The target is an ANTAR domain-containing protein from Rathayibacter, possibly just one domain of it: MFVAWVASLPDVTDEEASVLQAVGFLSASLRISADLAFVALRTEADTTGLDLAAVAREVLTHRRSIAAPRPEGCPCA

The starting design is a 94-residue minibinder: PIIRIYIAKEDRRINVKIEPEELSPEELDDVLRASGLIFRFARNRPGVEISMIVPSPGTLIHKIKVDDEEDVDEILEEIVDLVRPLGRVEIKFL

The two are predicted to dock like this:
């Protein structure tokens, strides 16, 4: 699990720090779990063909917006 | 989580230690959320530098350096406002 992986890290690279911080920001702003935030970030990277760290840096600098995953956005009206 | 903010105003530094009160998924999510909000705030504010270390599993420390001593109190208040909903905030003036 992403959360367990983060809890076990003693040191982080600049790239991993950016990914971690973007996950935390998305989790807070979208009100989703860190696991779902990581999936959203990875999906954006896969869709755009960018590195995960590059997408993370864009989110952290206001250059990229990522939408919440579908389950919350479609509550069966 | 416990969010301890250490202020060394004369040195223009703010250290934010975020640690979980228990190792549960929900608590660790809040640690990450607080960290992400602080980091994004600092990365988008001119005159502020931020770095992070992981002293132990689940605990994050953000080292914040502020260019102007006059801004330290304002930046402290903004950080507190960002993280107060996520945990218990304790402020220590050094």

The site is mostly helical. Helix 1 of the binder lies against target L20, Q21, F25, S27 and A28, and its later turns reach target L60, T61 and H62. Binder strand 3 and the loop after it sit nearer the target's N-terminus, around P10 and V12. All structures and outcomes here are computed, so a judgment of binding describes the predicted interface and rests on no experiment. Each step changes binder residues in the best design so far, called the reference.

Step 1 combines N15Y in strand 2 with V54Q in the loop after strand 3, and if tested it should come out ahead of the starting design. N15 has no steady partner, whereas the tyrosine lies against target F2, V3 and V6, a hydrophobic patch that suits an aromatic ring. Q54 gives up the valine's packing against target P10 and V12 and only grazes V12. The binder also shifts: its L28 leaves target V3, its Y6 meets target F2, its R43 forms a salt bridge with target D14, and its M52 makes a backbone-to-backbone hydrogen bond with target V12. Neither change can be credited alone, and both carry forward.

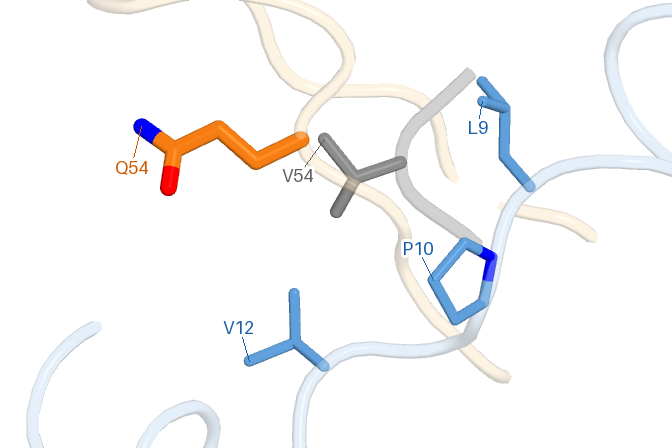
V54Q is shown near target L9, P10 and V12, with the old side chain in gray, the new one in orange and target residues in blue. Dashes in these pictures mark polar contacts in a single prediction; the text counts only contacts that most of the models share.

Step 2 makes R33N and L37Q in helix 1, and predicted binding is far worse than that of the reference. R33 hydrogen-bonds to target S27 and the backbone of I32 while resting against S27 and A28, and L37 covers target F25 and A28. Asparagine probably lacks the reach, and glutamine brings a polar group to a nonpolar surface. The variant cannot be placed reliably on the target, however, so its contacts are unknown. Both changes are dropped.

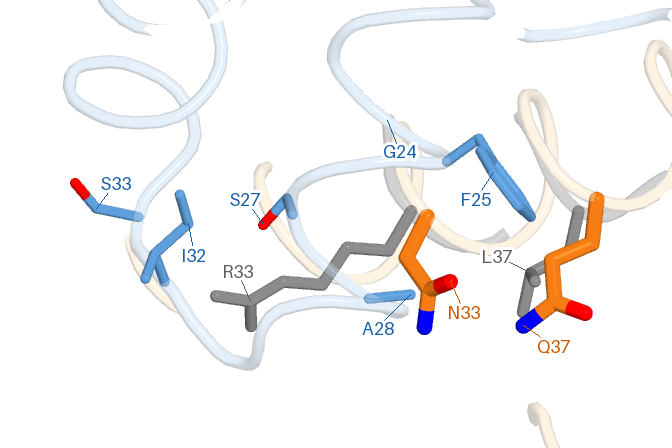
R33N and L37Q are shown with target F25, S27, A28 and I32.

Step 3 is R33S alone, which would seem to leave predicted affinity far lower. No dependable binding position emerges. Serine can form hydrogen bonds, but is probably too short to link target S27 and I32 as arginine does. The reference stands.

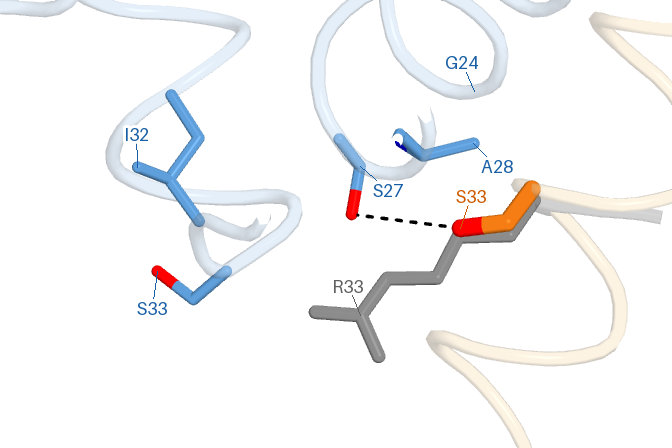
R33S is shown beside target S27, A28 and I32.

Step 4 makes I53V in strand 3, and if tested it should finish ahead of the reference. Isoleucine touches target V6, L9 and D11. Valine, one carbon smaller and with the same strand-friendly branching, keeps L9 and D11, while binder L32 loosens from target L20. These contacts do not explain the gain. I53V carries forward.

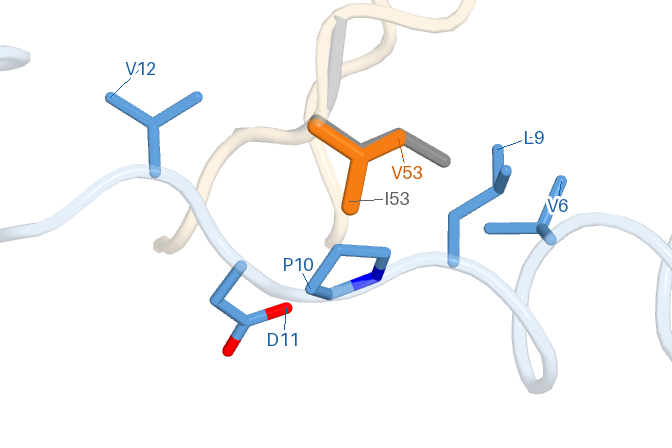
I53V is shown among target V6, L9, D11 and V12.

Step 5 pairs S35N in helix 1 with M52F in strand 3, and modelled binding is much worse than that of the reference. S35 hydrogen-bonds to target Q21, and M52 fits among target V12, A17 and Q21. A rigid ring may not fit where the flexible methionine does, and asparagine may upset the bond to Q21. With no trustworthy model of the complex, and neither change tried alone, the cause stays open. Neither is kept.

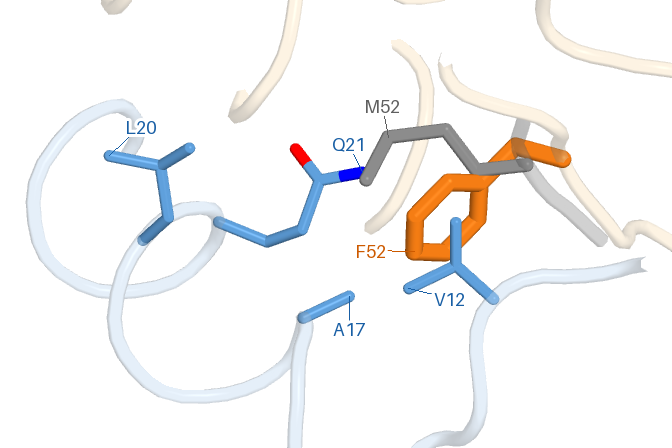
M52F is shown with target V12, A17, L20 and Q21.

Step 6 makes L32V and R33M in helix 1, which appear to leave computed affinity much lower. L32 only brushes target L20, G24 and A34. Methionine retains much of the arginine's length but cannot replace its hydrogen bonds to target S27 and I32. That is a plausible cause, though L32V may contribute and the variant's placement is uncertain. The pair is set aside.

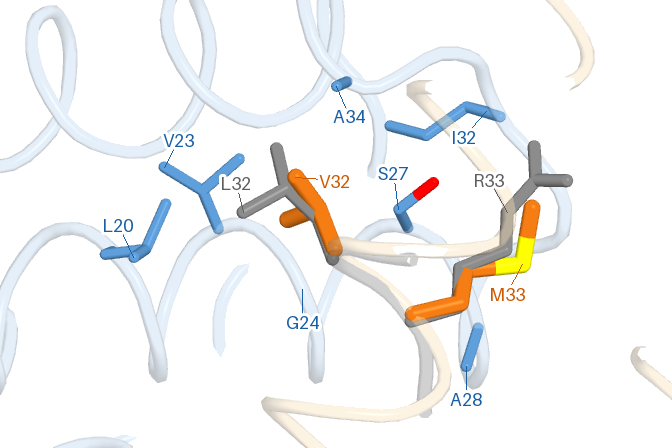
L32V and R33M are shown near target L20, G24, S27, I32 and A34.

Step 7 combines G36N in helix 1, V53M in strand 3 and H62Q in strand 4, and in a test it should fall far behind the reference. The G36 backbone hydrogen-bonds to target Q21, V53 rests against target L9 and D11, and binder H62 lightly touches target Q21. Added bulk at 36 or 53 could crowd the interface, but there is no reliable bound structure to show it. All three are discarded.

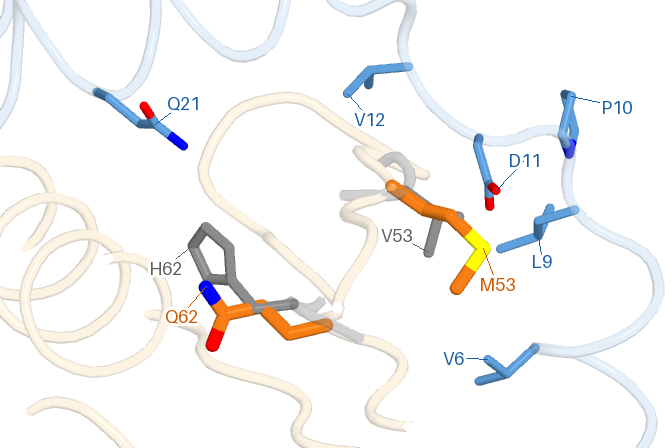
V53M and H62Q are shown with target L9, D11, V12 and Q21.

Step 8 is G36Y alone, and expected binding is worse than that of the reference. The tyrosine contacts target Q21, G24, F25 and L60 in place of the glycine's backbone bond, and binder R33 gains a bond to the backbone of target S27. Yet binder L37 loses target F25 and A28, and binder D29 stops packing against target A34. The ring seems to make room at its neighbours' expense, and glycine stays.

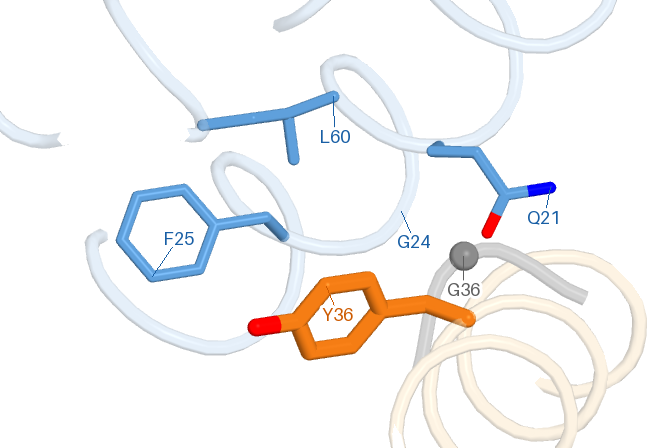
G36Y is shown among target Q21, G24, F25 and L60.

Step 9, R33L, would seem to leave modelled affinity far lower. The variant has no well-defined position on the target. Leucine favors a helix but offers no side-chain donor to target S27 or I32, which suggests that hydrophobic bulk does not substitute for arginine here. The change is dropped.

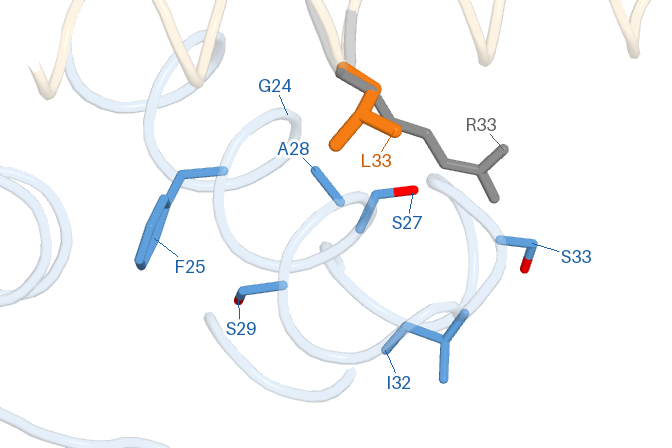
R33L, laid onto the earlier design's pose, is shown with target S27, A28 and I32.

Step 10 repeats R33S, now with V53 present, and if tested it should again trail the reference by a wide margin. The bound arrangement is once more uncertain, and the missing arginine bonds to target S27 and I32 remain a likely factor. The reference is unchanged.

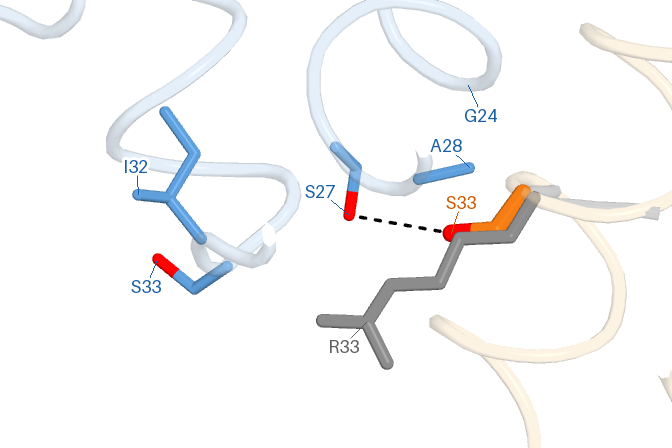
R33S is shown near target G24, S27, A28 and I32.

Step 11 brings together Y15W in strand 2 and R33A and F39T in helix 1, and predicted binding is far better than that of the reference. Tryptophan keeps target F2 and V3 but not V6. Threonine retains the phenylalanine's contacts with target Q21 and L60 and adds a hydrogen bond to Q21. Binder S35 and G36 lose their bonds to that glutamine and M52 its packing there, while binder L32 regains target L20. Alanine touches only target A28, so the arginine's bonds are dispensable in this setting. The other two changes may compensate, or a small, helix-forming alanine may be easier to accommodate than the earlier replacements. All three carry forward, with the credit undivided.

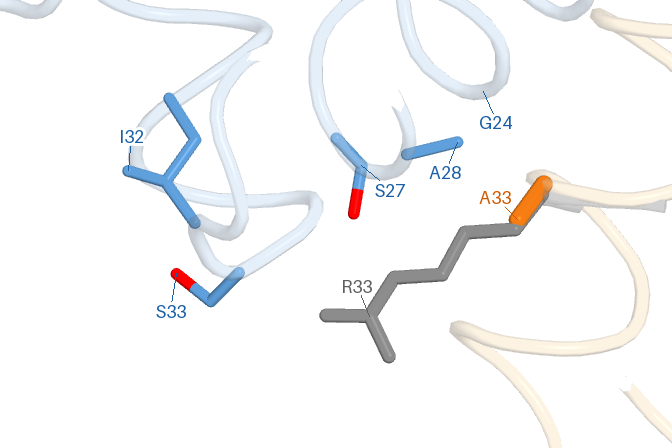
R33A is shown beside target S27, A28 and I32.

Step 12 is A33R, which appears to leave expected affinity higher. Arginine keeps the contact with target A28 and restores the packing against S27 and the hydrogen bonds to S27 and the I32 backbone. This single change favors arginine over alanine and implies that the previous gain comes from Y15W, F39T or both. The variant becomes the reference.

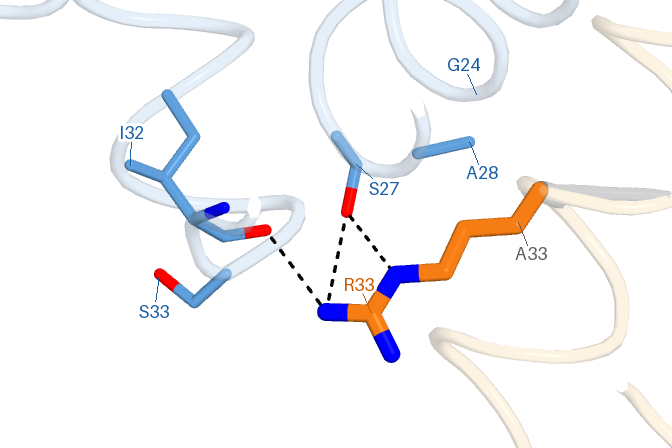
A33R is shown with target S27, A28, I32 and S33.

Step 13 makes R40Y in helix 1, and if tested it should come out about level with the reference. Both side chains lie against target F25, L60 and H62 and hydrogen-bond to that histidine, so a positive charge seems unnecessary. Binder M52 regains target Q21, while T39 loses its bond to Q21, L37 its contact with target F25, and N44 its contact with target H62. R40 is retained.

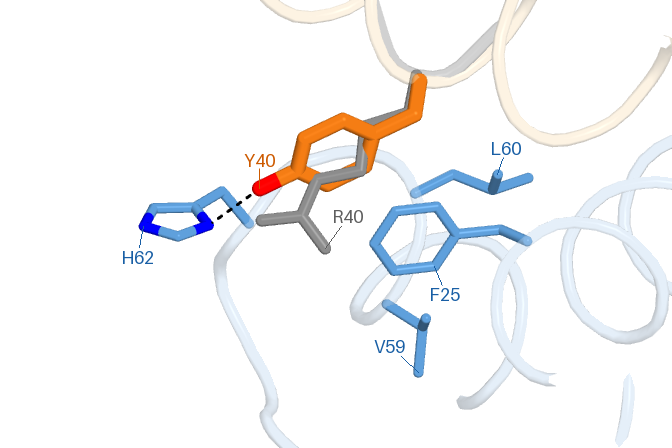
R40Y is shown among target F25, V59, L60 and H62.

Step 14 is Y6L in strand 1, and computed binding is worse than that of the reference. Leucine still touches target F2, but an aromatic ring may be the better partner for it. Binder T39 also loses its bond to target Q21 as M52 gains contact there, though the same exchange has no evident cost in step 13. Y6 stays.

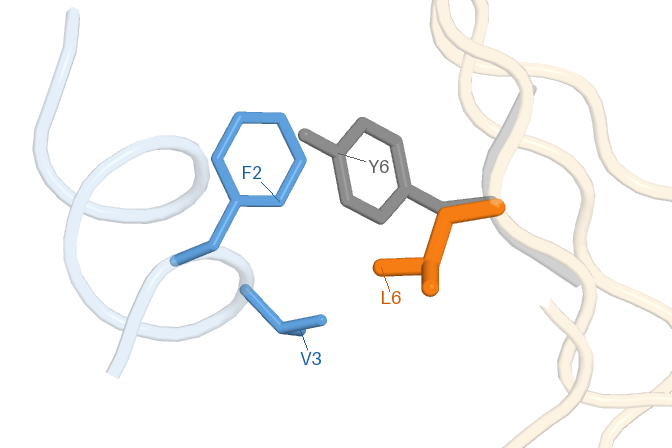
Y6L is shown beside target F2 and V3.

Step 15 pairs R40P in helix 1 with P55M in the loop after strand 3, and would seem to leave predicted affinity much lower. Proline keeps target F25 and L60 but loses H62, while methionine adds target L9 to the existing contact with W5. Binder W15 gains target V6 and N44 bonds to target H62, but binder L37, R43 and I61 lose target F25, L60 and W5 respectively. Proline lacks the backbone NH that a helix needs and is the likelier culprit, although it is not isolated. Neither change is kept.

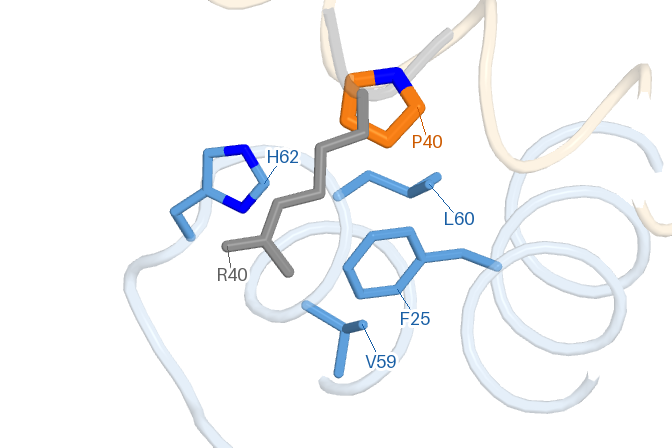
R40P is shown with target F25, V59, L60 and H62.

Step 16 makes N44R late in helix 1, and if tested it should land behind the reference. Asparagine hydrogen-bonds to the backbone of target L60 and sits against T61 and H62. Arginine keeps only the contact with target H62, probably because it is too long for that close backbone bond. N44 stays.

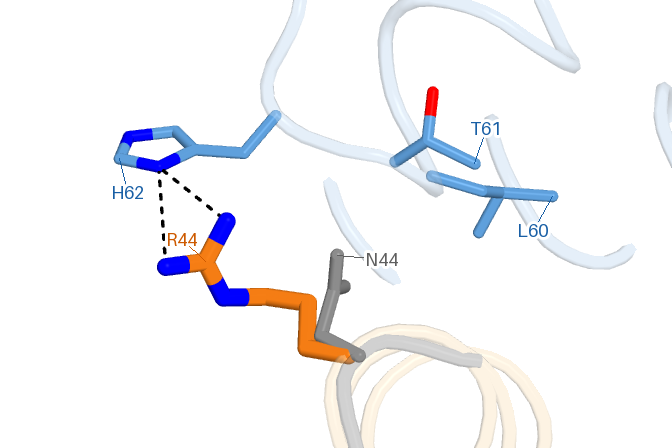
N44R is shown near target L60, T61 and H62.

The best design overall comes from step 12, carries N15W, F39T, I53V and V54Q, and is predicted to bind far better than the start, with a confidently modelled interface: PIIRIYIAKEDRRIWVKIEPEELSPEELDDVLRASGLITRFARNRPGVEISMVQPSPGTLIHKIKVDDEEDVDEILEEIVDLVRPLGRVEIKFL

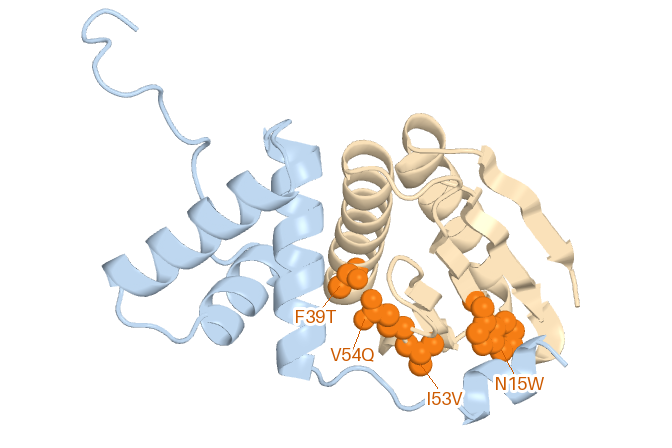
The whole final complex is shown with the target in pale blue, the binder in pale orange and the side chains that differ from the start as orange spheres.

The predictions favor a binder whose helix 1 combines packing with well-placed hydrogen bonds. Position 33 prefers arginine, reaching target S27 and I32. Serine and leucine there are very costly, and alanine, seen only alongside W15 and T39, is workable but inferior. Position 44 prefers asparagine to arginine against the target L60 backbone, while position 40 accepts arginine or tyrosine, both large and able to bond to target H62. Glycine at 36 appears to leave room for L37 to cover target F25 and A28. Binder T39 bonds to target Q21 and R43 pairs with target D14, though neither is tested alone.

On the binder's sheet, the predictions favor aromatic residues at 6 and 15 around target F2, and valine at 53 beside target L9. Methionine at 52 fits against target V12 and A17, although support for 15 and 52 comes only from combined changes. The predictions argue against bulk at 36 and, less directly, against proline at 40, a polar residue at 37 and a ring at 52.